# Nanobody mutations against a Pseudoalteromonas head-tail connector protein

The target is a head-tail connector protein from Pseudoalteromonas, or possibly one domain of it.

Target sequence: MLVTTNQAKIQLEIEQDDDYYDEQIPDLIDRATGQVCGDIGRPIFETADQVPEQTEAPIILENLLPYETANLRTACLLQISSLFSNREVETDKPLNKNAAYTTAIKGFKRIIIG

Starting nanobody, numbered sequentially along the chain: EVQLQASGGGLVQAGGSLRLSCAASGSGYRIYSGAWYRQSPGKERELVAKSVDGITTYADSVKGRFTISNDAAKNTVDLQMNSLKPEDTAVYYCNAKFESKAVFGGSILDVWGQGTQVTVSS

Co-folded model of the target and the binder:
């Protein structure tokens, strides 16, 4: 798994023993991870066994180096913050202009040659 | 499907110690929150100890005597019970919340184990 419930709570400044958001956090993680997948143009899987045939450029978490996992987690956590903050009001800069986010996903993006 | 198996109960003399263990069976999930409850005859089930990623809460009656711990490698929630008293006699139940290890399709499951009897003789 890329982001645990506890890691999401830390990102959102929610106390670890506060379970008020426990029903929402799994969906938030899914939506954030999905946005990262869309931004990098690559699907993410836990293990190679899970990858469907003919999948192009999959990211397989068990094969990542520690720093690669940390960068990908950072991107997901930033998406989590953005989604959580914008659930009612849009006021912040878009993530596609965020330097930390752009840097975190840089090594994972599909290269388009043309 | 996830199941919890409690073990480690039994009969012990006052002042003694026991270690209860609660092990998850099933793949694809991890324990994110673990708790132990107990129920004495004629009483309601009460929280004994709770752990959420190392943040612990204890009933006042067991503080300093009991220690809850999670072992992520074994996927267990353990309760070390020291300085046991006759009033600690009860059926002990473990409870855990599980989160999916999958990248997508996450959910939190709330699961209860079978009770294990702890009896403390005076």
């Amino acid at each position: 798994m890329l982001v645990t419930t506890n890691q999401a709570k830390i990102q959102l400044e929610i106390e670890q023993d506060d379970d008020y958001y426990d029903e929402q956090i799994p969906d938030l993680i899914d939506r954030a991870t999905g946005q990262v997948c869309g931004d990098i143009g690559r699907p993410i899987f836990e293990t190679a066994d899970q990858v469907p045939e003919q999948t192009e450029a999959p990211i397989i978490l068990e094969n990542l180096l520690p720093y690669e996992t940390a960068n990908l987690r950072t991107a997901c956590l930033l998406q989590i913050s953005s989604l959580f903050s914008n659930r009612e009001v849009e006021t912040d800069k878009p993530l596609n202009k965020n330097a930390a986010y752009t840097t975190a996903i840089k090594g994972f993006k599909r290269i388009i040659i043309g | 499907e996830v199941q919890l198996q409690a073990s480690g109960g039994g009969l012990v003399q006052a002042g003694g110690s026991l270690r209860l263990s609660c092990a998850a069976s099933g793949s694809g999930y991890r324990i994110y929150s673990g708790a132990w409850y107990r129920q004495s005859p004629g009483k309601e089930r009460e929280l004994v100890a709770k752990s959420v990623d190392g943040i612990t809460t204890y009933a006042d009656s067991v503080k300093g005597r009991f220690t809850i711990s999670n072992d992520a490698a074994k996927n267990t929630v353990d309760l070390q019970m020291n300085s046991l008293k006759p009033e600690d006699t009860a059926v002990y139940y473990c409870n855990a919340k599980f989160e999916s290890k999958a990248v997508f399709g996450g959910s939190i499951l709330d699961v209860w184990g079978q009770g294990t009897q702890v009896t403390v003789s005076s």

All structures and outcomes here are predicted by computation, and none has been measured in an experiment.

## Val52 to Ile and Gly106 to Arg

The binder's Val52, in CDR2, rests against the target's Gln16 and Asp17, while Gly106, in CDR3, only grazes target Pro26 and Asp30. The double mutant ranks better and becomes the parent sequence.

Ile52 keeps the valine's partners. Arg106 lies along target Pro26, Ile29 and Asp30, hydrogen-bonds to the backbone of Val3, and bonds to Asp30 through its own backbone. A long side chain with a polar tip plausibly suits this partly hydrophobic, partly acidic surface, although the two mutations share the credit.

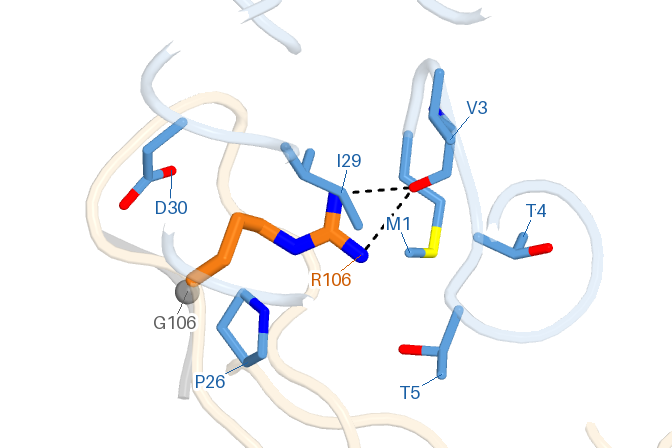
Gly106 to Arg, with the old residue in gray, the new one in orange, and target residues including Val3, Pro26, Ile29 and Asp30 in blue. In every panel, a dashed line is a polar contact in that particular model; only those that persist from model to model count as bonds in the text.

## Lys101 to Asn

Lys101 in the binder's CDR3 leans on the target's Met1. Asparagine ranks about the same, and the parent sequence stands. The shorter side chain hardly reaches Met1, suggesting that this contact contributes little.

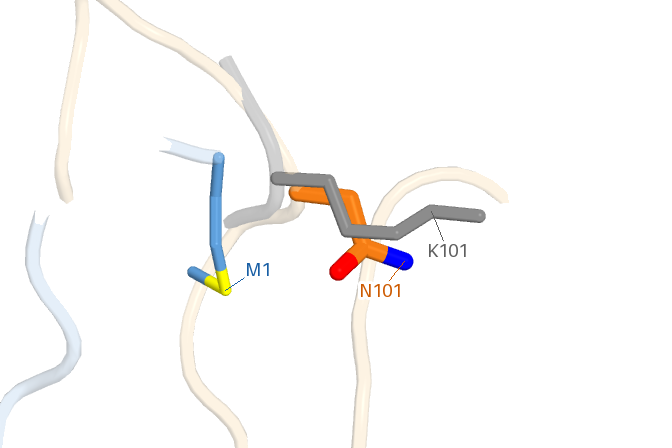
Lys101 to Asn, beside target Met1.

## Ile52 to Val and Arg106 to Ala

Binder Ile52 contacts target Gln16 and Asp17, and Arg106 spans Val3, Pro26, Ile29 and Asp30. Shortening both brings a large predicted loss, so neither change is kept.

Val52 touches only Gln16. Ala106 retains Pro26, Ile29 and the backbone bond to Asp30, but loses the bond to Val3 and the packing against Asp30. The arginine's reach probably matters, though the valine may also contribute.

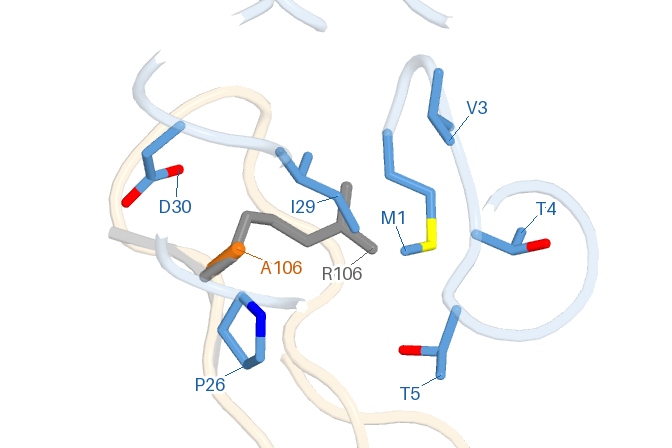
Arg106 to Ala, among target residues including Val3, Pro26, Ile29 and Asp30.

## Ser107 to Phe

The binder's Ser107, in CDR3, sits at the fringe of target Pro26. Phenylalanine leaves the ranking essentially unchanged and is not adopted. The ring makes no more contact than serine does, so it apparently finds little surface to cover.

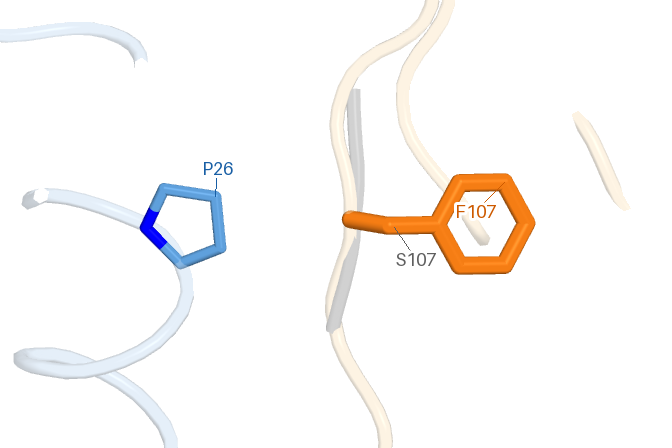
Ser107 to Phe, near target Pro26.

## Tyr32 to Arg and Phe104 to Ile

Binder Tyr32, in CDR1, lies against target Thr5 and Asn6. Phe104, in CDR3, covers Asp30, Thr33, Gly34 and Cys37 on a target helix. The variant is far inferior by the score and is discarded.

Its placement on the target is too uncertain to assign contacts. A flat ring may fit over the small Gly34 better than a branched side chain, but either mutation could be responsible.

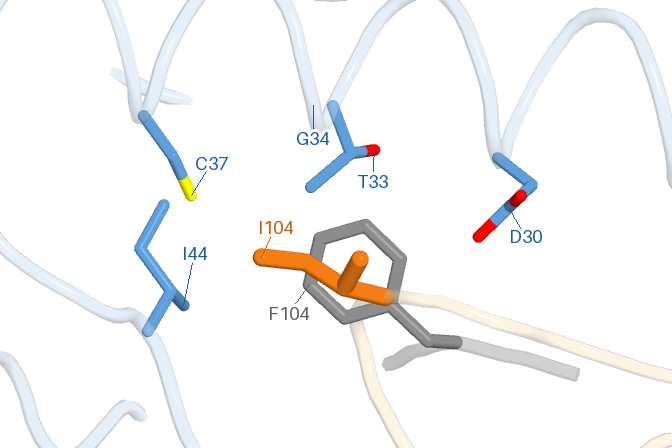
Phe104 to Ile, with target Asp30, Thr33, Gly34, Cys37 and Ile44.

## Arg106 to Tyr and Ile108 to Ser

Binder Arg106 links target Val3 to the surface around Asp30, while Ile108, also in CDR3, touches Thr5, Asp22 and Pro26. Together the mutations are expected to hurt badly, and the parent sequence is retained.

No reliable complex emerges. Tyrosine may be too rigid to follow the arginine's path, or serine too short to reach the isoleucine's partners.

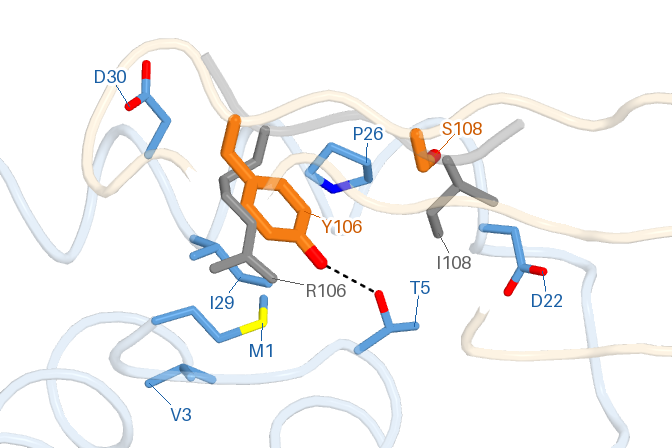
Arg106 to Tyr and Ile108 to Ser, with target residues including Val3, Thr5, Asp22, Pro26 and Asp30.

## Lys101 to Tyr and Phe104 to Arg

The binder's Lys101 contacts target Met1, and Phe104 covers the helix from Asp30 to Cys37. This pair ranks far worse and is dropped.

The binding geometry is again unresolved. Both variants lacking Phe104 fare poorly, which suggests that the patch prefers an aromatic ring, but each carries a second mutation.

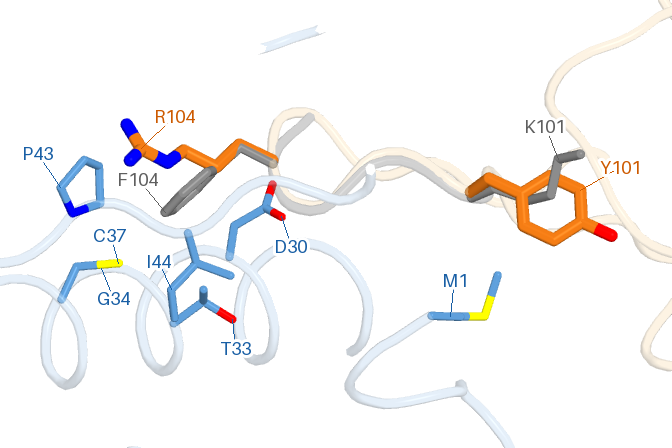
Lys101 to Tyr and Phe104 to Arg, with target residues including Met1, Thr33, Gly34 and Cys37.

## Ile52 to Val and Gly105 to Pro

Binder Ile52 meets target Gln16 and Asp17, and Gly105, in CDR3, hydrogen-bonds through its backbone to Asp30. The result is a large predicted loss, leaving the parent sequence in place.

Val52 loses Asp17, Pro105 loses the hydrogen bond, and the binder's Phe104 comes away from target Thr33, Gly34 and Cys37. Proline may distort the loop, although this trial cannot separate the two mutations.

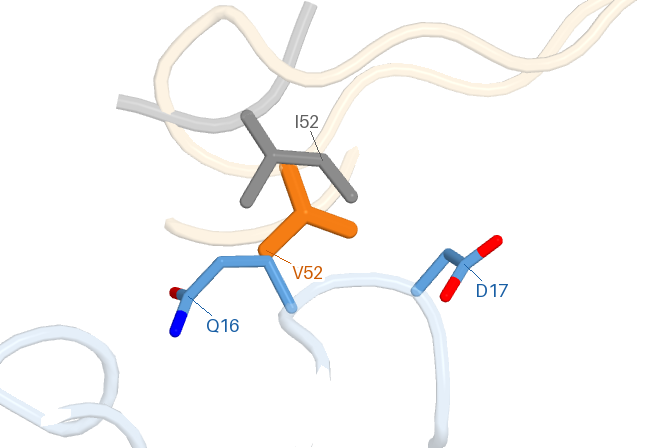
Ile52 to Val, beside target Gln16 and Asp17.

## Tyr32 to Arg and Ile55 to Met

The binder's Tyr32 rests on target Thr5 and Asn6, whereas Ile55, in CDR2, only brushes Gln16. The combination ranks much worse and is set aside.

The model cannot place this variant with confidence. Since Ile55 is peripheral and Arg32 recurs from an earlier poorly ranked pair, losing the tyrosine is the likelier cause.

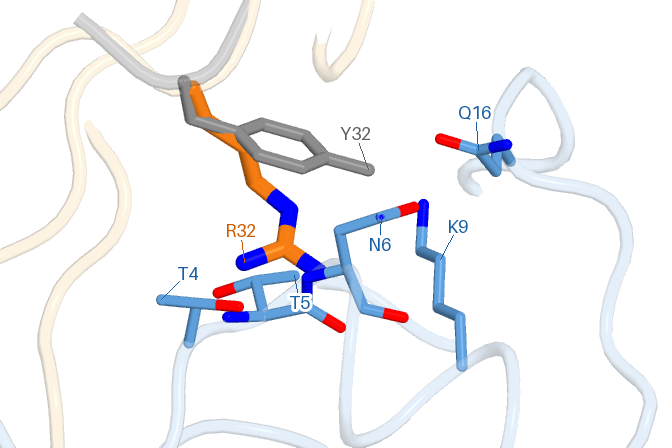
Tyr32 to Arg, laid onto the earlier design's pose, with target Thr4, Thr5, Asn6, Lys9 and Gln16.

## Ile55 to Lys

Binder Ile55 has only marginal contact with target Gln16. Lysine is level with the parent sequence by the score and is not carried forward. It forms a salt bridge with target Glu15, but at the interface's edge, competition from water may offset the benefit.

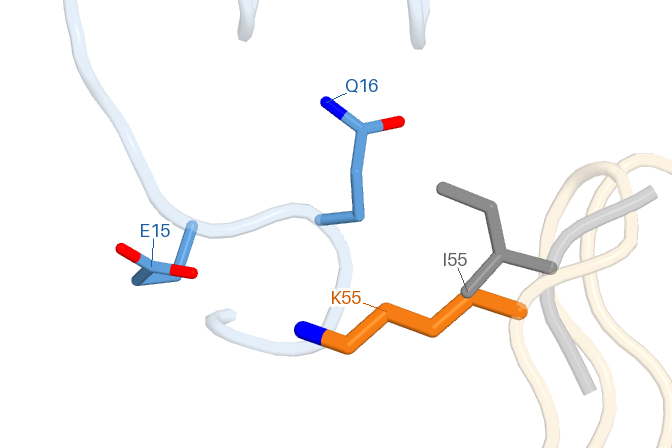
Ile55 to Lys, with target Glu15 and Gln16.

## Gly105 to Pro

The backbone of binder Gly105 hydrogen-bonds to target Asp30. Proline alone is far inferior by the score and is rejected.

The bond disappears, and the binder's Phe104 loses target Gly34 and Cys37. Proline has no amide hydrogen to donate and restricts the backbone, which probably explains both effects. It could also account for the earlier loss alongside Val52.

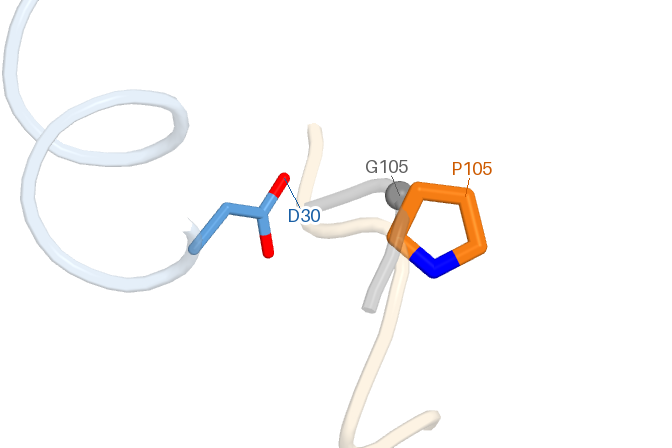
Gly105 to Pro, beside target Asp30.

## Glu99 to Leu

Glu99 in the binder's CDR3 touches target Met1 and Thr4 and hydrogen-bonds to both the backbone and side chain of Thr5. Leucine is expected to hurt severely, so glutamate stays.

The variant has no dependable position on the target. Leucine is similar in size but cannot accept hydrogen bonds, suggesting that the polar pairing with Thr5 anchors the complex.

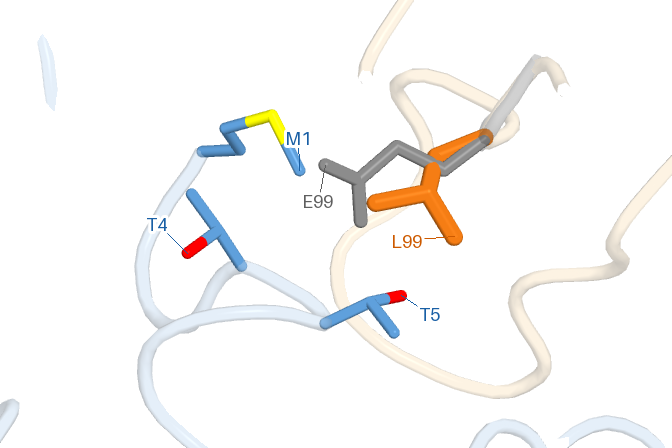
Glu99 to Leu, laid onto the earlier design's pose, with target Met1, Thr4 and Thr5.

## Ile55 to Pro and Gly105 to Phe

Binder Ile55 skims target Gln16, and Gly105 makes its backbone bond to Asp30. The pair produces no appreciable predicted change, and the parent sequence remains.

Pro55 stays peripheral, while Phe105 preserves the bond. Position 105 thus seems to accept bulk, provided its backbone can still donate a hydrogen bond.

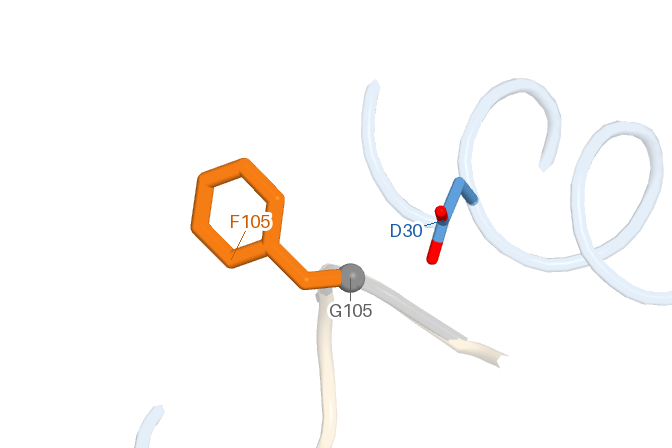
Gly105 to Phe, beside target Asp30.

## Gly105 to Asn and Ser107 to Arg

The binder's Gly105 bonds to target Asp30, and Ser107 lightly touches Pro26. These mutations give a predicted gain, and both enter the parent sequence.

Asn105 keeps the backbone bond and Arg107 remains marginal, so the contacts do not explain the gain. Added positive charge near an acidic target, or a less flexible loop, might contribute.

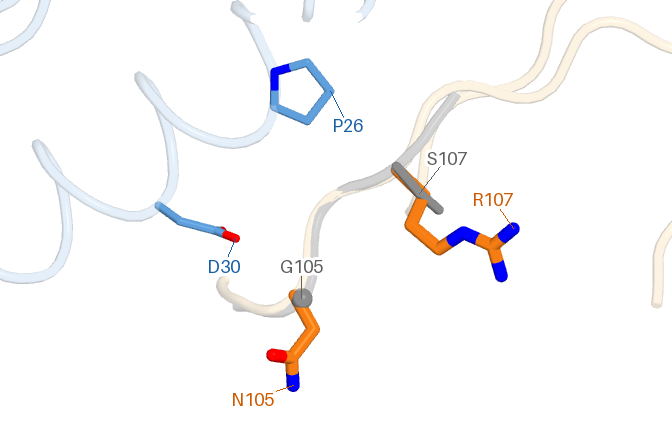
Gly105 to Asn and Ser107 to Arg, with target Pro26 and Asp30.

## Ile108 to Asn

Binder Ile108 sits against target Thr5, Asp22 and Pro26. Asparagine is superior by the score and is carried forward.

Asn108 still contacts Pro26 and now hydrogen-bonds to Thr5 and the backbone of Asp22. The binder's Tyr32 also gains contact with Asp22 and a bond from its backbone to Asn6. An amide probably satisfies polar groups that isoleucine merely covers. The earlier serine may be too short to do so, or its effect may be masked by Tyr106.

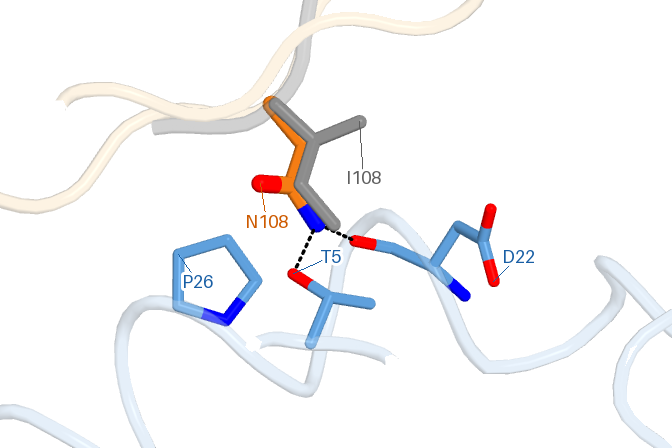
Ile108 to Asn, with target Thr5, Asp22 and Pro26.

## Tyr32 to Asn

Binder Tyr32 lies against target Thr5 and Asp22, hydrogen-bonds to Asp22, and bonds through its backbone to Asn6. Asparagine ranks far worse and is not retained.

Asn32 keeps the backbone bond and adds a side-chain bond to Asn6, but loses Thr5 and Asp22. The ring's breadth and reach appear to outweigh that new bond, consistent with the poor showing of both Arg32 variants.

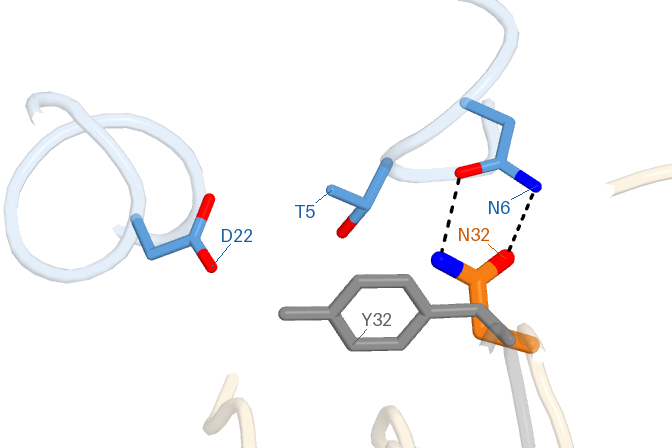
Tyr32 to Asn, with target Thr5, Asn6 and Asp22.

## The final design and what the target favors

The best design carries Val52 to Ile, Gly105 to Asn, Gly106 to Arg, Ser107 to Arg and Ile108 to Asn. It ranks far better than the starting nanobody, and its interface is predicted with confidence.

Final sequence: EVQLQASGGGLVQAGGSLRLSCAASGSGYRIYSGAWYRQSPGKERELVAKSIDGITTYADSVKGRFTISNDAAKNTVDLQMNSLKPEDTAVYYCNAKFESKAVFNRRNLDVWGQGTQVTVSS

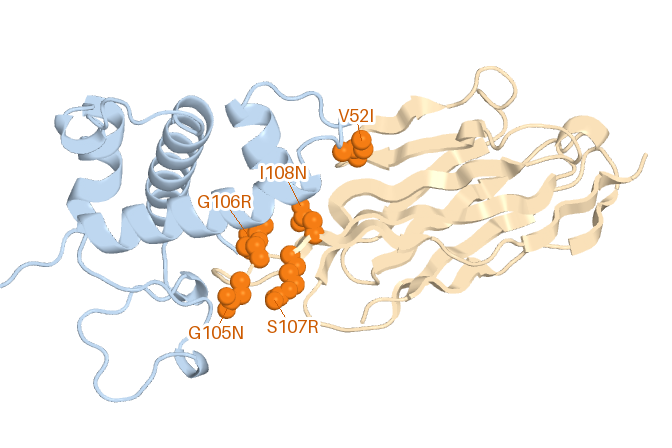
The final complex, with the target in pale blue, the binder in pale orange and side chains that differ from the start as orange spheres.

The predictions favor a binder that surrounds target Thr5 with hydrogen-bond partners, Glu99 and Asn108, and with the ring of Tyr32, which also reaches Asp22. Along the target's helix, they favor aromatic Phe104 over Gly34, a free backbone amide at 105 for Asp30, and long, polar-tipped Arg106 reaching Val3. The evidence for Phe104 and Arg106, like that for Ile52 and the Asn105 and Arg107 pair, comes only from combined mutations.

Binder Asp53 bonds to target Asn6, Lys97 forms a salt bridge with Asp19, and Val103 contacts Ile44 to Glu46, but their importance is untested. Binder positions 55, 101 and 107 appear more tolerant. The predictions argue against proline at 105, a hydrophobic replacement for Glu99 and loss of the ring at 32, and more tentatively against replacing Phe104 or Arg106.